# Changing a minibinder against a COQ10 START domain protein

The target was the coenzyme Q-binding protein COQ10 START domain-containing protein from Pseudomonadota.

Target sequence: MREVTKSALVPYTPAQMYALVADIERYPQFVPWLDGARELERTQDFVVGCLEMRRAGLRERFTTRNTLTPPHEISLALVEGPFRTLEGRWRFDAIGDRGTRVSLWIRFEFSNAMLSLLLSRSFEKNCGELVDAFVARARAVYGRN

Starting binder: MTKETRKLMSKVLRGVYLYGRKNFNENSESDMKFVKKLAKAYHAFVDDLFAVGDTDAELFSDD

Predicted structure:
């Protein structure tokens, strides 16, 4: 079982940061280890999305249900994939009038020892880079504040 | 390691991974020994890719 916790302070609103994270089909544009993303189902309360990750010749696909609580929270639960467990939570907490603390927590374990030995180090590192990837995306999309 | 050699290594590792994913038995001592060696080789290969700046997209465009 591995766990990732990351946060950053950004000069964008919770709604701005929430909007980037909720739009899973854009992830391959700026998350280097994701090369596919597709919404399978969307309602007001959740989105089910399939992500394809790629690293050094290994490709794995997984599907999550993301519970939407705008503008402050998106949580992730595993629907299908090479995991025994996968869960996560994004928080977007206001800092004053113009800023946000973006927080990510992810816990995971791959479904067998082979996958764990091959993929866990890379997936943990990749998850640890997600907050920075969204910060860089926010700068590109929203500009300076 | 040359870019052509890295492409070949990537294809070999992918083939071995796909075979193991289908046939791996974690209760088998021989399977566990094999996968530990495979993981060591794979991680060394990934580290070399980062050291030379190759991207996954470049290495697998012909797959």
């Amino acid at each position: 079982m591995r766990e990732v916790t990351k946060s950053a302070l950004v000069p964008y609103t919770p709604a701005q940061m929430y909007a980037l994270v909720a739009d899973i089909e854009r992830y391959p544009q700026f998350v280097p280890w994701l090369d596919g993303a597709r919404e399978l189902e969307r309602t007001q309360d959740f989105v089910v999305g399939c992500l394809e990750m790629r690293r050094a010749g290994l490709r794995e696909r997984f599907t999550t249900r993301n519970t939407l609580t705008p503008p402050h929270e998106i949580s992730l639960a595993l629907v299908e994939g090479p995991f025994r467990t996968l869960e996560g939570r994004w928080r977007f907490d206001a800092i004053g009038d113009r800023g946000t603390r973006v927080s990510l927590w992810i816990r995971f374990e791959f479904s067998n020892a082979m996958l764990s030995l091959l993929l866990s180090r890379s997936f943990e590192k990749n998850c640890g880079e997600l907050v920075d990837a969204f910060v860089a995306r926010a700068r590109a999309v929203y500009g300076r504040n | 390691m040359t870019k052509e050699t890295r492409k070949l290594m990537s294809k070999v590792l992918r083939g071995v991974y796909l075979y193991g994913r289908k046939n791996f038995n974690e209760n088998s001592e021989s399977d566990m020994k094999f996968v530990k060696k495979l993981a060591k080789a794979y991680h060394a290969f990934v580290d070399d890719l980062f050291a030379v700046g190759d991207t996954d997209a470049e290495l697998f465009s012909d797959d």

Every structure and binding effect described here was predicted by computer, not measured.

## Step 1: F60L

The binder's F60, in helix 3, rested against target R54, A56 and G57. On this prediction, swapping it for leucine made binding about the same, and the parent stayed.

L60 lost that packing but made a backbone hydrogen bond with target R54, while binder R14 gained contact with target R59. The aromatic ring was apparently dispensable.

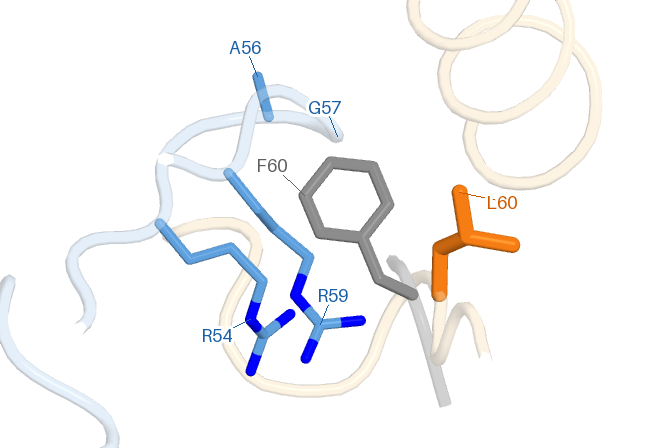
F60L, with the old side chain in gray, the new one in orange, and target R54, A56, G57 and R59 in blue. In every panel, a dashed line is a polar contact in that particular model; the description keeps to bonds found in a majority of the models.

## Step 2: S10F

In binder helix 1, S10 only grazed target A56 and G57. With phenylalanine there, the binding outlook was likely negative, and the change was dropped.

The variant could not be placed reliably on the target. A large ring may not fit so close to this target loop.

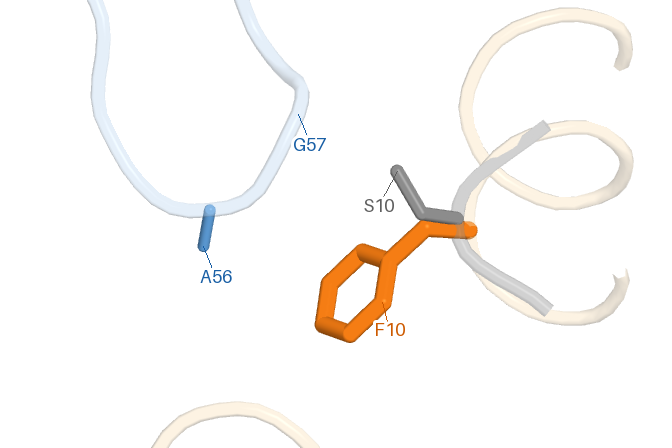
S10F beside target A56 and G57.

## Step 3: H43M

Methionine replaced H43 in binder helix 2, which hydrogen-bonded to the backbone of target L117 and touched L118 and R121. This binder was predicted to bind more weakly than the parent and was set aside.

Its position on the target was uncertain. Methionine has neither a ring nor a side-chain hydrogen-bond donor, and either loss could have mattered.

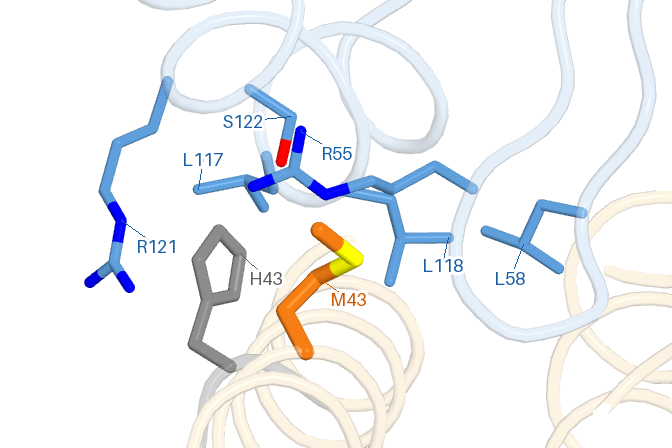
H43M laid onto the parent's pose, near target L117, L118, R121 and S122.

## Step 4: A57Y

The binder's A57, in helix 3, made only glancing contact with target R54. The tyrosine variant showed a loss in predicted affinity, so alanine stayed.

No dependable model of the complex emerged. The extra bulk may have caused crowding, but there were no contacts to confirm it.

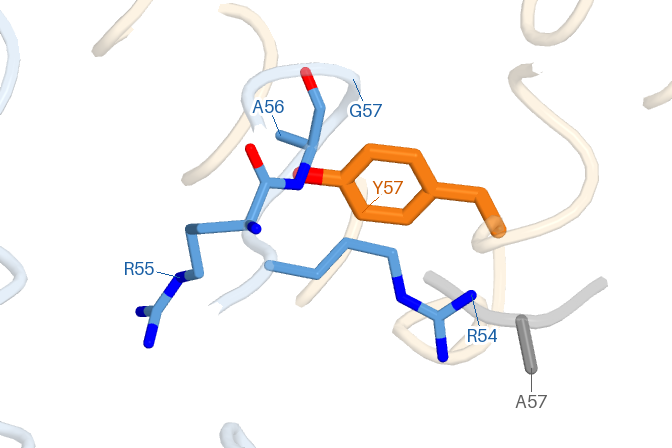
A57Y overlaid on the parent's pose, with target R54, R55, A56 and G57.

## Step 5: F24M

From the loop after binder helix 1, F24 lay against target N112, A113 and M114. Changing it to methionine was expected to weaken the complex, and the parent was retained.

The variant had no convincing bound arrangement. A flexible chain may cover this patch less well than a flat, rigid ring.

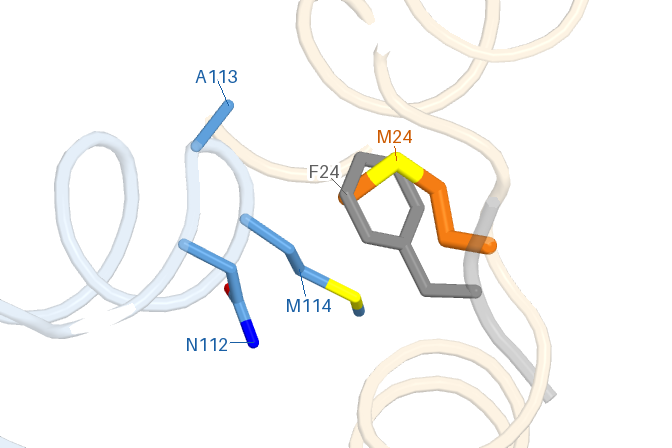
F24M next to target N112, A113 and M114.

## Step 6: V16I, D47L and F60W

Three binder positions changed together. V16 in helix 1 had no consistent target contact, D47 in helix 2 formed a salt bridge with target R121, and F60 touched target R54, A56 and G57. As modelled, the trio made binding weaker, and none was kept.

The complex was too uncertain to read. Leucine cannot form the salt bridge, which makes D47L a suspect, but the three effects were not separated.

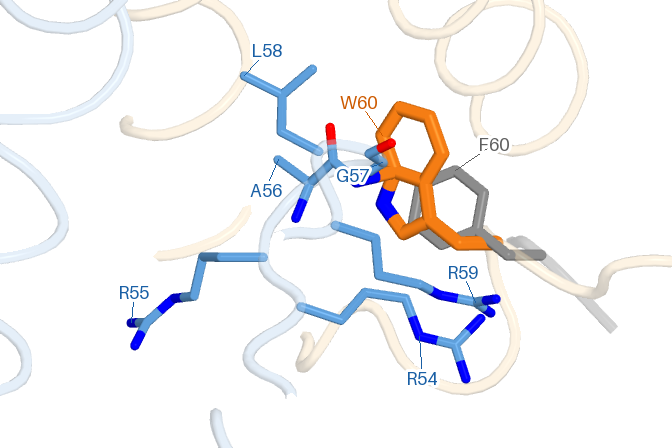
F60W alongside the target stretch from R54 to R59.

## Step 7: F60E

Glutamate replaced the binder's F60, whose ring met target R54, A56 and G57. The predicted outlook for binding was positive, and this variant became the parent.

Binder E60 still touched target R54 and formed salt bridges with both R54 and R59. Elsewhere, binder H43 traded packing against target L118 for a hydrogen bond to its backbone, and binder V46 reached target R55. Between two arginines, a negative charge probably offered more than a hydrophobic side chain could.

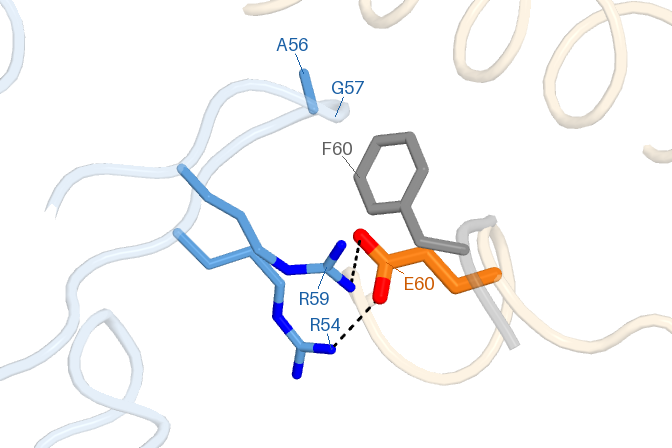
F60E with target R54, A56, G57 and R59.

## Step 8: G20L

Leucine took the place of G20 in binder helix 1, which scarcely reached target M114. The resulting binder was predicted to bind far more strongly than the parent, and G20L was carried forward.

L20 settled against M114, and binder R21 gained contact with target L115. Leucine likely filled a hydrophobic gap, and it may also have steadied the helix, since it favors that shape much more than glycine does.

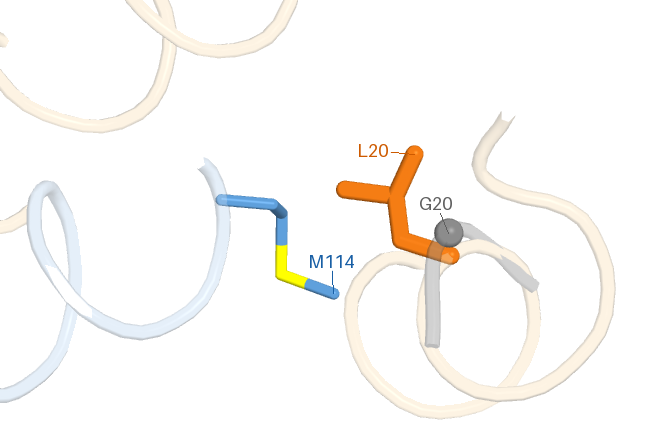
G20L beside target M114.

## Step 9: D56R

In binder helix 3, D56 touched target R54 and R55, formed a salt bridge with R55 and hydrogen-bonded to the backbone of A56. The arginine variant lost predicted affinity and was discarded.

R56 lay against target P32 instead. Binder S10 gained contact with target A56, but binder E60 lost its bridge to target R59. The target's arginines probably repelled the reversed charge.

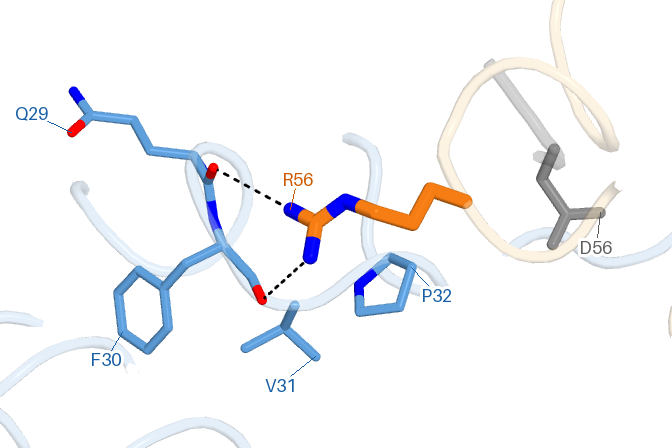
D56R near target Q29, F30, V31 and P32, with the parent laid onto the new pose.

## Step 10: R14S

The binder's R14, in helix 1, touched target G57 and R59, putting two positive charges close together. Serine here was expected to strengthen the complex, and it joined the parent.

S14 kept the contact with G57 and added a hydrogen bond to its backbone. That bond, relief from repulsion, or both could explain the gain.

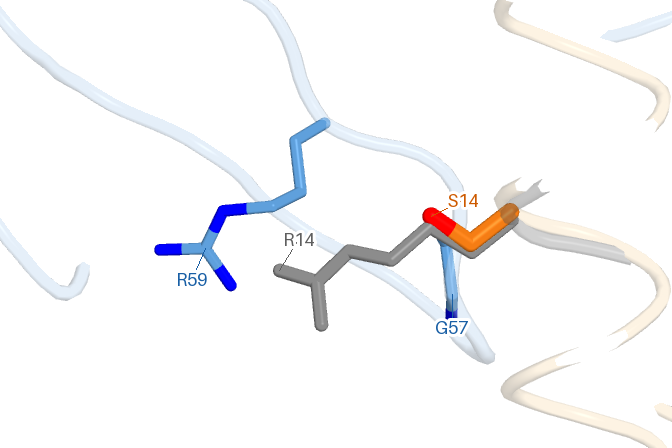
R14S with target G57 and R59.

## Step 11: Y17L

Y17 in binder helix 1 nestled against target L58, E60, L115 and L118, and hydrogen-bonded to that glutamate. By this prediction, leucine made binding far weaker, so tyrosine stayed.

L17 reached only target L58 and L118, and binder R21 lost target L115. New contacts elsewhere, including binder K36 with target L117, did not make up for it. Leucine was probably too small to span the hydrophobic patch.

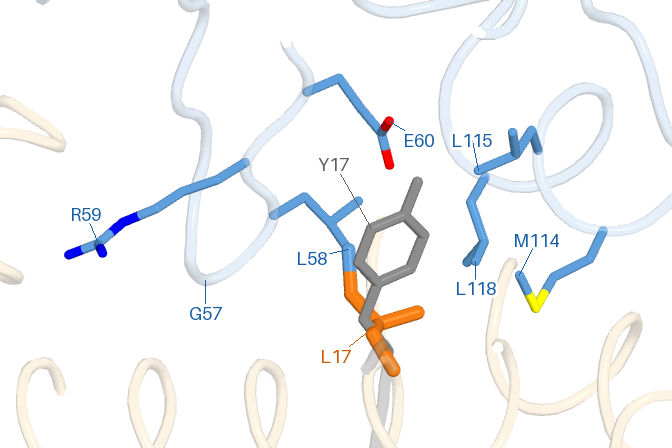
Y17L among target L58, E60, M114, L115 and L118.

## Step 12: S14R, F50D and D54V

This step restored arginine at binder position 14 and changed two other residues. S14 had hydrogen-bonded to the backbone of target G57, F50 in helix 2 had touched target K125, and D54 in a binder loop had no lasting target contact. The binding outlook was likely positive, and all three entered the parent.

Binder D50 formed a salt bridge with target R55, V54 made a backbone hydrogen bond with it, and L49 now leaned on it too. Binder R14 again sat near the like charge of target R59. Since serine alone had been favored at 14, the gain plausibly came from the changes around R55, though neither was tested separately.

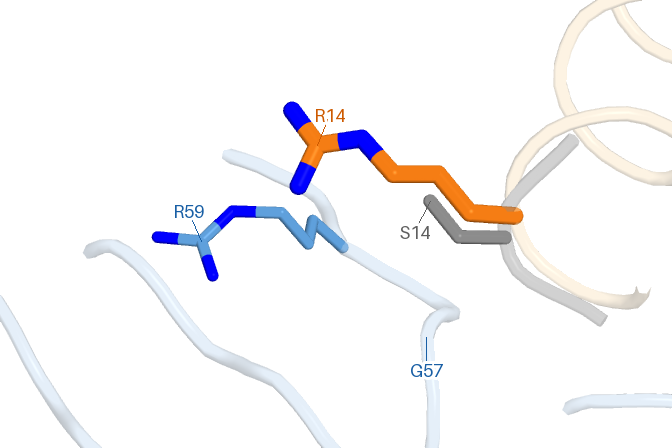
S14R beside target G57 and R59.

## Step 13: V16T

V16, in binder helix 1, had no regular partner on the target. The threonine variant came out roughly level in predicted affinity and was not adopted.

T16 found no partner either. A similarly sized residue outside the interface presumably had little to disturb.

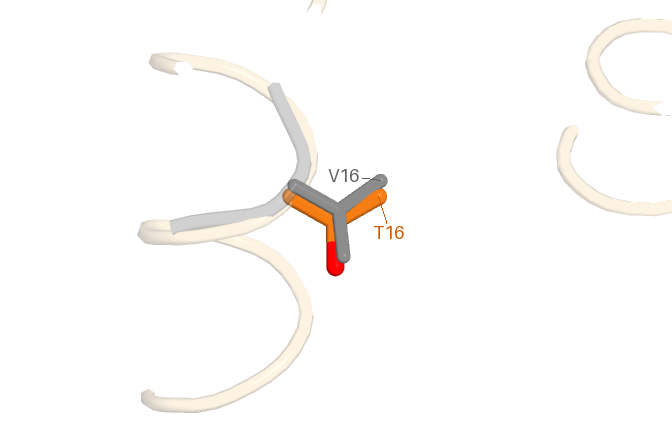
V16T, with no target residue near enough to draw.

## Step 14: L49F

L49 in binder helix 2 sat against target R55 and A56. Phenylalanine was expected to weaken the complex, and leucine remained.

F49 touched the same pair, but binder S10 lost its hydrogen bond to the backbone of target G57, and binder R14 shifted from G57 to target R59. Despite some added contacts from helix 2, the larger ring may have nudged helix 1 out of place.

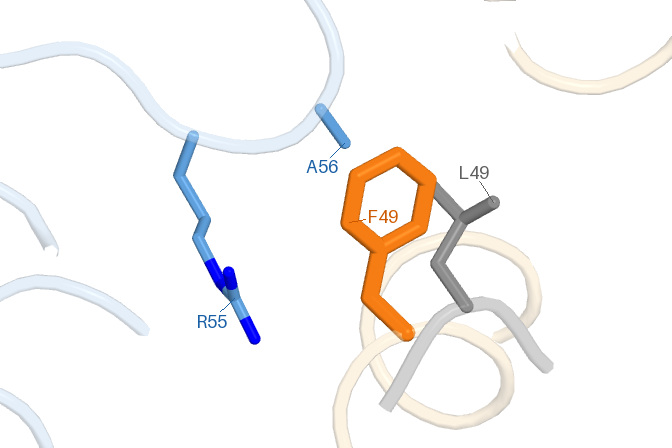
L49F against target R55 and A56.

## Step 15: L49W

Tryptophan replaced the same binder leucine, next to target R55 and A56. In the prediction, this made binding weaker, leaving the parent in place.

W49 kept both neighbors, and binder D50 gained a salt bridge with target K125. However, binder S10 and R14 again lost their hold on target G57, and binder E60 stopped packing against target R54. Both aromatic variants suggested limited room here.

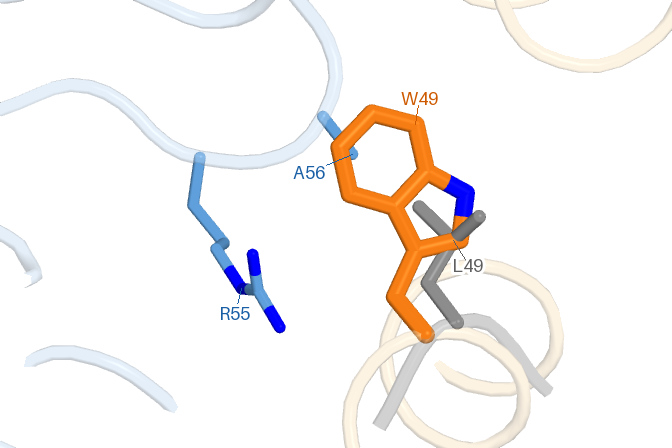
L49W against target R55 and A56.

## Step 16: H43Y

In this parent, binder H43 hydrogen-bonded to the backbone of target L117 and met target R121 through packing and a backbone hydrogen bond. With tyrosine, the binding outlook was likely neutral, and histidine was kept.

Y43 hydrogen-bonded to the backbones of target L118 and S122 and touched L118 and R121, while binder V46 and V54 lost contacts with target R55. Unlike methionine, another polar ring seemed able to do a similar job.

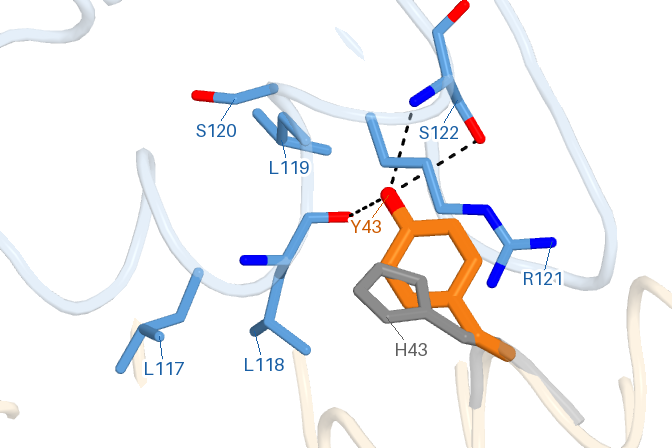
H43Y beside the target segment from L117 to S122.

## Step 17: Y17F

This change removed the hydroxyl from binder Y17, which touched target L58, E60, L115 and L118 and hydrogen-bonded to the glutamate. The variant was predicted to bind about as strongly as the parent, which was retained.

F17 lost the hydrogen bond but kept the packing and added target M114 and L119, while binder R21 lost target L115. Set beside Y17L, this suggested that the ring mattered more than the hydroxyl.

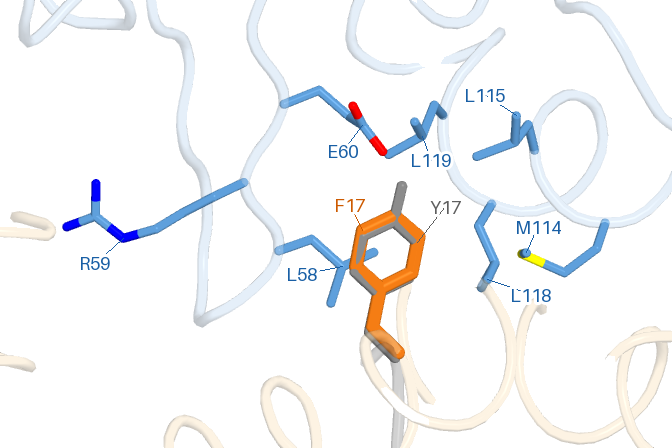
Y17F among target L58, E60, M114, L115, L118 and L119.

## The best design: G20L, F50D, D54V and F60E

The best design came from step 12 and was predicted to bind far better than the start, with a confidently modelled interface.

Final binder: MTKETRKLMSKVLRGVYLYLRKNFNENSESDMKFVKKLAKAYHAFVDDLDAVGVTDAELESDD

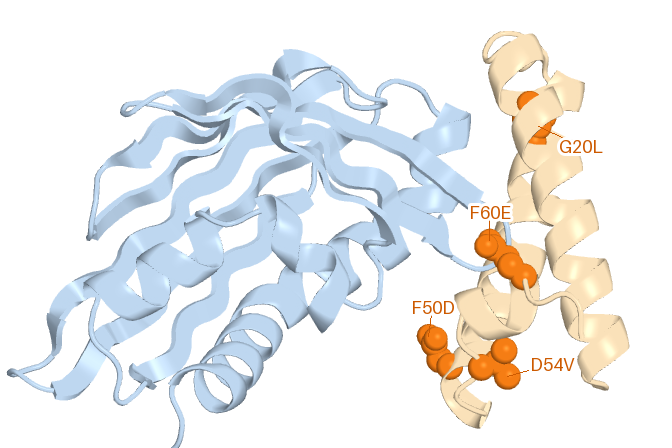
The final complex, with the target in pale blue, the binder in pale orange and side chains that differ from the start as orange spheres.

## What this target wants

The predictions favored hydrophobic cover for target L58, M114, L115, L117 and L118. On the binder, that meant an aromatic ring at 17, leucine at 20 and phenylalanine at 24, with V35, L38, A39 and Y42 also in contact. Position 43 suited a ring able to hydrogen-bond to the target backbone.

They also favored acidic residues facing the target's arginines: binder E60 for R54 and R59, D50 and D56 for R55, and D47 for R121. Single changes supported this at 56 and 60. Serine outperformed arginine at binder position 14 when changed alone, but was not tried in the final design.

The predictions argued against large aromatic residues at binder positions 10, 49 and 57, methionine at 24 or 43, a positive charge at 56 and, above all, losing the ring at 17.